Designing a nanobody against the bacterial UPF0235 protein DRQ02_01205

The nanobody covers a surface of the bacterial UPF0235 protein DRQ02_01205 where helices, strands and loops meet, presenting a mixture of nonpolar and charged side chains.

Target sequence: MSKISVRVYPNASKDEILGFDGRGRLKVSVCVPPVKGAANKHLIKLLAKRLGIAKSQISILSGEKSRDKLIEISEIAESPADLLKEKSP

Starting nanobody: QVQLQESGGGLVQAGGSLRLSCAGSGRFDNVYLTAWFRQAPGKEREFVSSINTILDKLVYRDSVKGRFTIARDNAANAVYLQMNSLKPEDTAVYYCAARGLVPPDVYWGQGTQVTVSS

This is the structural model for those sequences.
Amino acid sequence: MSKISVRVYPNASKDEILGFDGRGRLKVSVCVPPVKGAANKHLIKLLAKRLGIAKSQISILSGEKSRDKLIEISEIAESPADLLKEKSP
Amino acid sequence: QVQLQESGGGLVQAGGSLRLSCAGSGRFDNVYLTAWFRQAPGKEREFVSSINTILDKLVYRDSVKGRFTIARDNAANAVYLQMNSLKPEDTAVYYCAARGLVPPDVYWGQGTQVTVSS
Repeated sequence: MSKISVRVYPNASKDEILGFDGRGRLKVSVCVPPVKGAANKHLIKLLAKRLGIAKSQISILSGEKSRDKLIEISEIAESPADLLKEKSP
Repeated sequence: QVQLQESGGGLVQAGGSLRLSCAGSGRFDNVYLTAWFRQAPGKEREFVSSINTILDKLVYRDSVKGRFTIARDNAANAVYLQMNSLKPEDTAVYYCAARGLVPPDVYWGQGTQVTVSS
């Protein structure tokens, strides 16, 4: 089980991961209002896409109703080679 | 946003050791997956090892398990491949590749030659 801290910025122009801040939080914008559940669904979808894992592997441990969230990711087998395919030399 | 530079390759006798380094610059702090690939002359590029720092997972090609160790040094913005008990079949150009959380999200280095003589 792996955990990451996330800071969510709602009402953005698009869903995107903005990178880590200097304190280890992953900054994420979502293109929806800060309505309960909507931002969380967009966050989970985006993380799953970027990490190459299923949405069911991602859960919110704390901060469900907060912009500061603790996210848990369950460990499963992955294909590292497939995640790197798009931009080989 | 991220540039990768491999180093540490060279000529070594069978049974010897080398340590490859993959130095990252730019937004390397957003890289969560780094892998080593290798390509021998006339062969397809093949996966060697990877480290995923979000999933806390290391993966090794079966033929290198127990001989090669991958590690990441966040302070140095680098990933290392320690290669022990080298065999002539390990001879190849070794490439570092990385995937970050922020697009463009896949990066490749230029390669470093490893030659293992018998």

Numbering is sequential along each chain, not by an antibody scheme. Every structure here, and every gain, loss or lack of change, is estimated by computation rather than measured. Each variant is compared with the parent sequence, the best design so far.

Problem: What happens on changing the binder's leucine 33 to tyrosine in CDR1 and leucine 55 to tyrosine in CDR2?

Solution: The variant is predicted to bind far worse. In the parent, Leu33 rests on target Pro80, Leu83 and Leu84, while Leu55 touches target Ile73 and hydrogen-bonds through its backbone to target Ser2. The variant cannot be placed reliably, so crowding by either ring is only a guess.

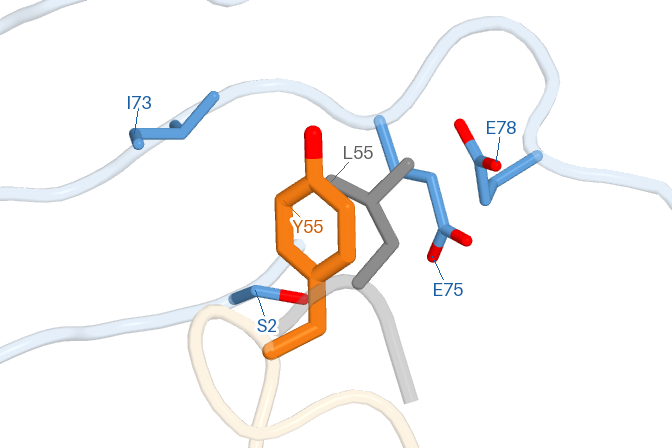
Leucine 55 to tyrosine, with the old side chain gray, the new one orange, and target Ser2, Ile73, Glu75 and Glu78 blue. Only one of the repeated predictions is pictured each time, with dashes for its possible hydrogen bonds; some don't hold up in repeat predictions, and the text doesn't count them.

Problem: How about leucine 55 to valine, with alanine 98 to arginine in CDR3?

Solution: This is a far poorer predicted binder, with no trustworthy pose. Valine may fall short of target Ile73, or a long, charged arginine may not fit where alanine only grazes target Leu84.

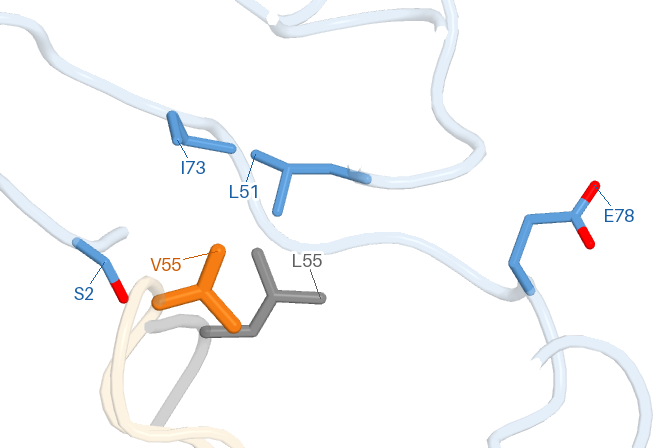
Leucine 55 to valine, beside target Ser2, Leu51, Ile73 and Glu78.

Problem: What does proline 104 to glycine do in CDR3?

Solution: The substitution is predicted to be harmful. Neither residue holds a steady contact, but binder Asn30 loses its hydrogen bond to target Phe20, binder Val102 leaves target Ile17, and binder Asp105 loses its salt bridge to target Arg50. Rigid proline may support this parent's loop shape.

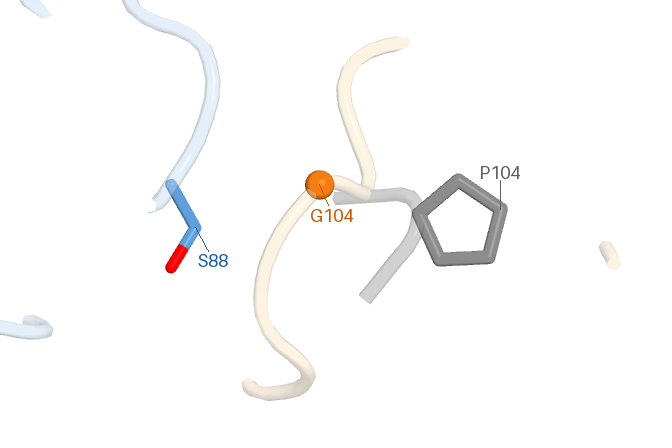
Proline 104 to glycine near target Ser88, with the old binder laid onto the new pose.

Problem: How does CDR3 respond to alanine 98 to tyrosine plus arginine 99 to methionine?

Solution: The pair is predicted to be strongly deleterious. Binder Arg99 hydrogen-bonds to the backbones of target Arg50 and Leu83, which methionine's side chain cannot mimic. Tyrosine's bulk could also matter, and no dependable pose emerges.

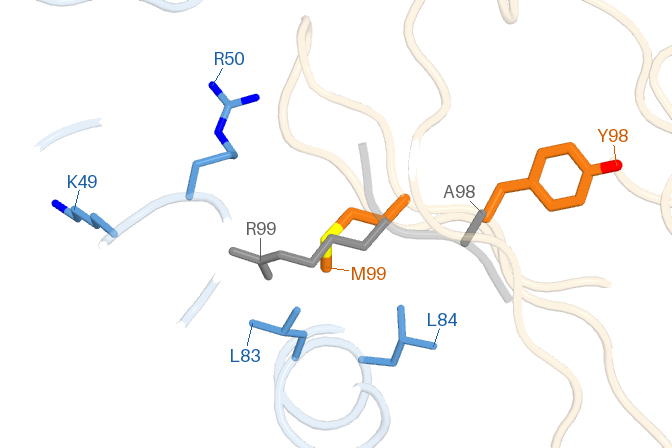
Arginine 99 to methionine and alanine 98 to tyrosine, with target Lys49, Arg50, Leu83 and Leu84.

Problem: What follows from asparagine 30 to methionine and leucine 33 to serine, both in CDR1?

Solution: The variant is predicted to bind worse, and its placement is uncertain. Methionine lacks the amide that bonds to the backbone of target Phe20, and small, polar serine seems ill suited to target Pro80, Leu83 and Leu84.

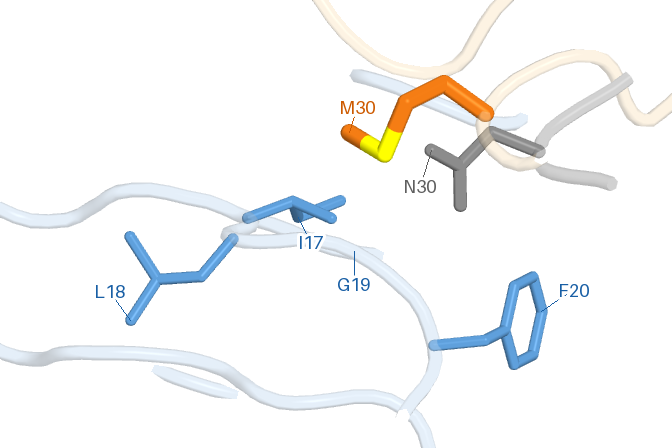
Asparagine 30 to methionine, alongside target Ile17, Leu18, Gly19 and Phe20.

Problem: What about lysine 57 to arginine in CDR2, with leucine 101 to isoleucine in CDR3?

Solution: This is a better predicted binder and becomes the parent sequence. Binder Lys57 bonds to the backbone of target Ile76; arginine instead touches target Ala77 and engages Glu78 through both charge and a hydrogen bond. Isoleucine keeps leucine's contacts with target Ile17, Phe20 and Leu26, adding packing and a backbone hydrogen bond to target Arg50. Either gain might outweigh binder Leu55's lost bond to target Ser2.

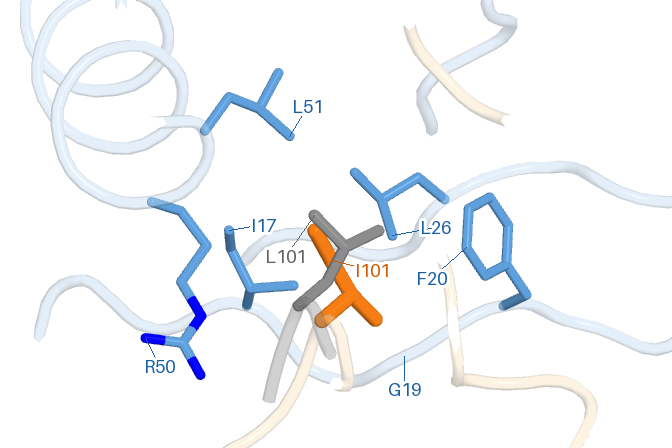
Leucine 101 to isoleucine, among target Ile17, Gly19, Phe20, Leu26, Arg50 and Leu51.

Problem: How does proline 103 to glycine fare in CDR3?

Solution: It is predicted to be beneficial and is carried forward. Proline leans on target Arg50, whereas glycine hydrogen-bonds to it through the binder backbone. A few contacts elsewhere disappear, but binder Ile101 now reaches target Leu51, perhaps because the freer loop settles differently.

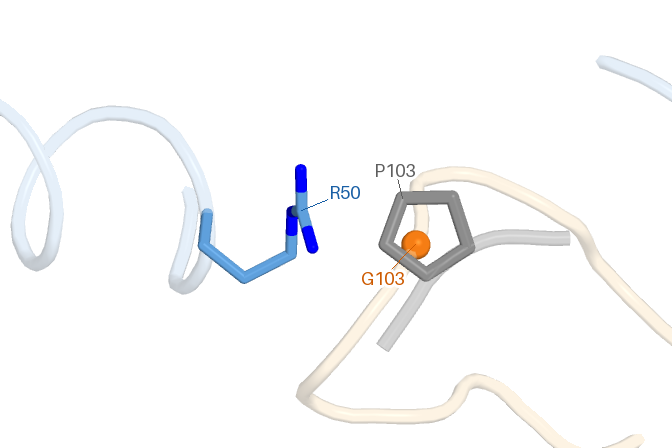
Proline 103 to glycine, next to target Arg50.

Problem: What comes of aspartate 29 to tyrosine with leucine 33 to methionine in CDR1?

Solution: The result is a poorer predicted binder. Position 29 only brushes target Phe20 either way. Methionine keeps target Pro80 and Leu84 but misses Leu83, suggesting that branched leucine fits this helical patch better.

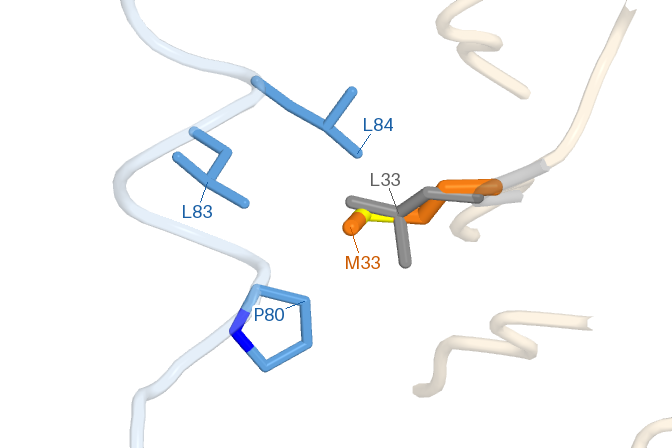
Leucine 33 to methionine, with target Pro80, Leu83 and Leu84.

Problem: How does CDR2 take leucine 55 to alanine and valine 59 to isoleucine?

Solution: Together they are predicted to be deleterious. Alanine trades target Ile73 and Glu78 for Ile76, while isoleucine, like valine, sits on target Pro80. Alanine's smaller nonpolar surface may be responsible, although binder Tyr32 also loses its bond to target Arg50.

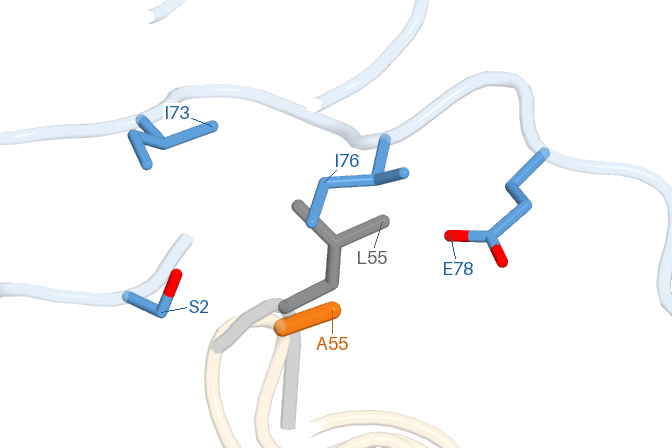
Leucine 55 to alanine, near target Ser2, Ile73, Ile76 and Glu78.

Problem: And leucine 55 to arginine, with aspartate 105 to asparagine in CDR3?

Solution: This variant is predicted to bind worse. Arginine gains a salt bridge with target Glu78 and hydrogen bonds with target Ser2 and Ile76, while position 105 goes from no stable contact to grazing target Arg50. The new polar bonds may not repay the lost packing against target Ile73.

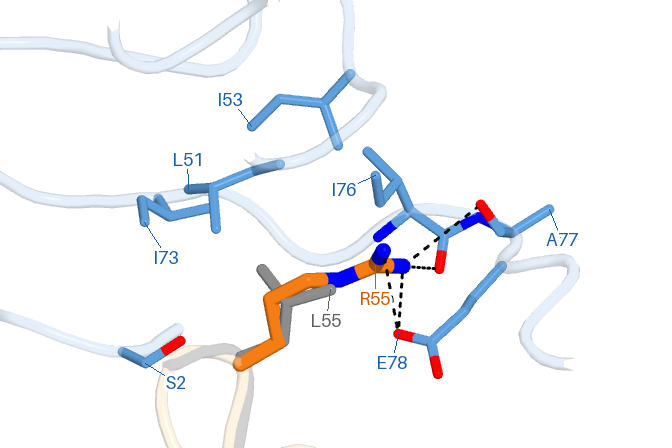
Leucine 55 to arginine, amid target Ser2, Leu51, Ile53, Ile73, Ile76, Ala77 and Glu78.

Problem: What is the effect of alanine 35 to tyrosine in CDR1 plus isoleucine 101 to glutamate?

Solution: The combination is predicted to be very harmful and yields no reliable pose. Glutamate would put a charge against nonpolar target Ile17, Phe20, Leu26 and Leu51, and tyrosine may lack room where alanine skims target Leu84.

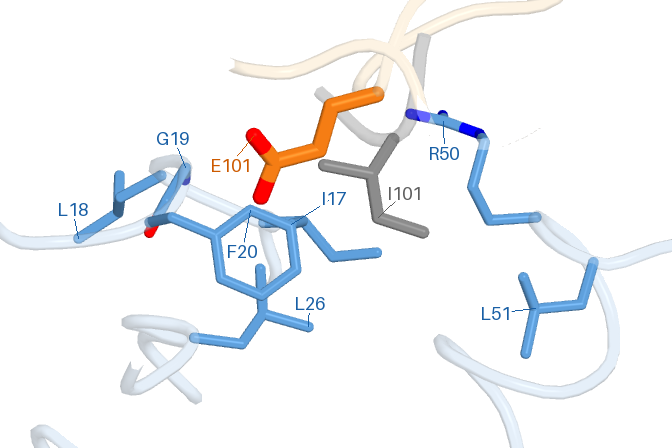
Isoleucine 101 to glutamate, laid onto the earlier design's pose, with target Ile17, Leu18, Gly19, Phe20, Leu26, Arg50 and Leu51.

Problem: What do glycine 100 to serine and proline 104 to glycine do together in CDR3?

Solution: They are predicted to be helpful, and both join the parent sequence. Both positions only graze target Arg50 before and after, Gly104 also brushes target Ser88, and binder Gly103 loses its bond to target Arg50, so contacts do not explain the gain. Since the same substitution at 104 is unfavorable in the starting design, its effect may depend on its neighbors.

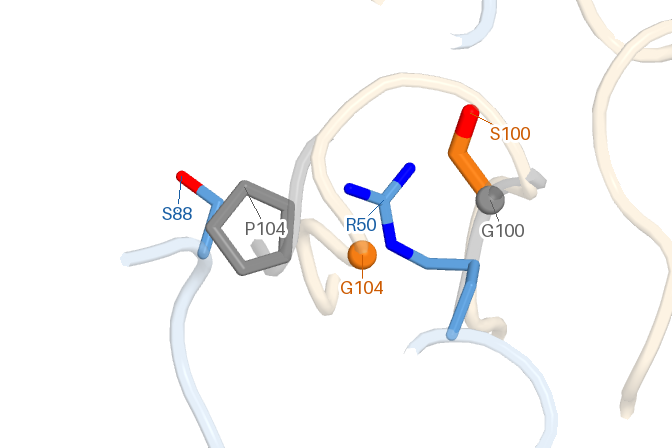
Proline 104 to glycine and glycine 100 to serine, with target Arg50 and Ser88.

Problem: How do tyrosine 32 to aspartate and leucine 33 to phenylalanine fare in CDR1?

Solution: They make a far poorer predicted binder. Aspartate loses tyrosine's hydrogen bond to the backbone of target Arg50 and hardly reaches target Leu51. Phenylalanine retains only target Pro80, so its ring may be the wrong shape.

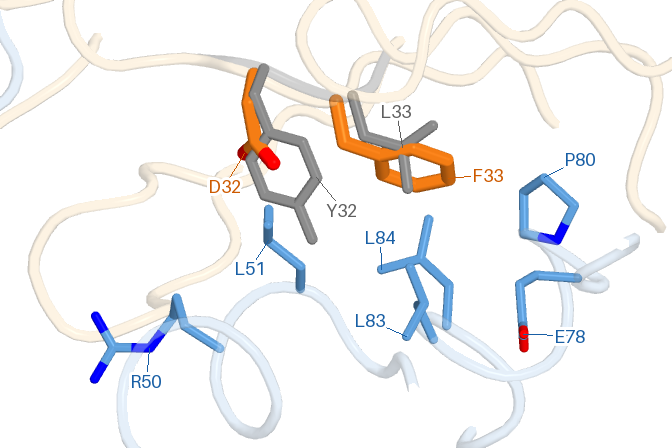
Leucine 33 to phenylalanine and tyrosine 32 to aspartate, with target Arg50, Leu51, Glu78, Pro80, Leu83 and Leu84.

Problem: What does tyrosine 32 to alanine do alone?

Solution: The variant is predicted to bind worse. Alanine holds neither target Arg50 nor Leu51, and binder Asn52 loses its bond to target Glu78. Tyrosine's ring and hydroxyl apparently contribute in their own right.

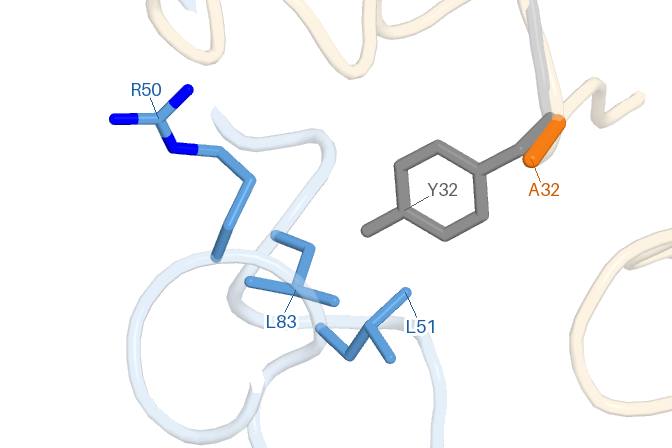
Tyrosine 32 to alanine, beside target Arg50, Leu51 and Leu83.

Problem: What about glycine 103 to alanine?

Solution: The substitution is predicted to be neutral, and the parent keeps glycine. Glycine's backbone bond to target Ser88 gives way to a faint touch on target Arg50, but binder Val102 gains a backbone bond to that arginine, perhaps compensating.

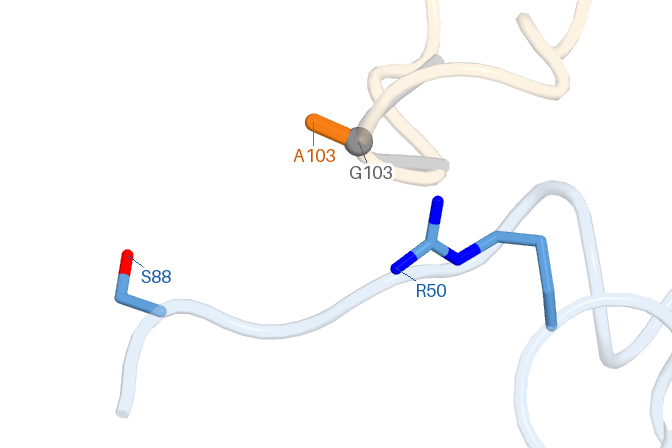
Glycine 103 to alanine, near target Arg50 and Ser88.

Problem: What results from tyrosine 32 to methionine with valine 59 to glutamate?

Solution: The pair is predicted to be harmful. Methionine only skims target Arg50, Leu51 and Leu83, without tyrosine's hydrogen bond. Glutamate bonds to target Ser79 but leaves target Pro80, as do binder Phe47 and Ser50, suggesting that charge suits this spot poorly.

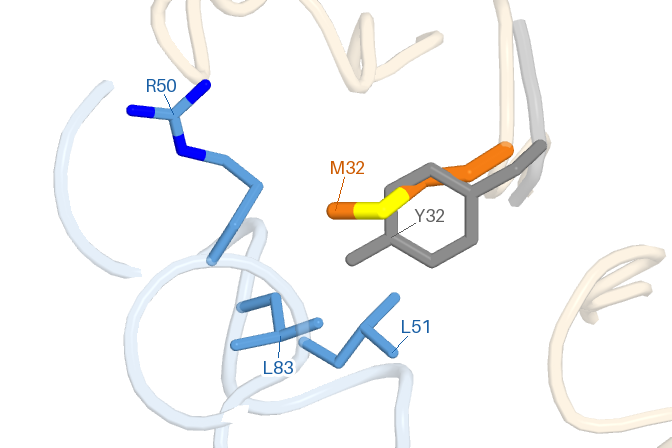
Tyrosine 32 to methionine, with target Arg50, Leu51 and Leu83.

The best design carries lysine 57 to arginine, glycine 100 to serine, leucine 101 to isoleucine, proline 103 to glycine and proline 104 to glycine. It is predicted to bind far better than the start.

Final sequence: QVQLQESGGGLVQAGGSLRLSCAGSGRFDNVYLTAWFRQAPGKEREFVSSINTILDRLVYRDSVKGRFTIARDNAANAVYLQMNSLKPEDTAVYYCAARSIVGGDVYWGQGTQVTVSS

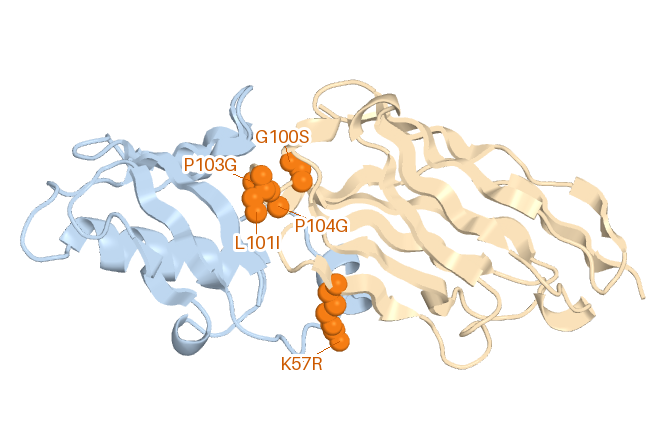
The whole final complex, with the target pale blue, the binder pale orange, and side chains that differ from the start as orange spheres.

The predictions favor branched nonpolar side chains on this target's hydrophobic patches: binder Leu33 on target Pro80, Leu83 and Leu84, binder Leu55 on target Ile73, binder Val59 on target Pro80, and binder Ile101 among target Ile17, Phe20, Leu26 and Leu51. The binder's framework residues Phe37 and Phe47 add packing, though neither is varied.

Around these, they favor binder Tyr32, Asn30 and Arg99 bonding to the target backbone, binder Arg57 pairing with target Glu78, and a small residue at 103. They disfavor shrinking Tyr32, replacing Leu33 or Leu55, and putting charge or bulky rings against the nonpolar patches, although most of these lessons rest on paired substitutions.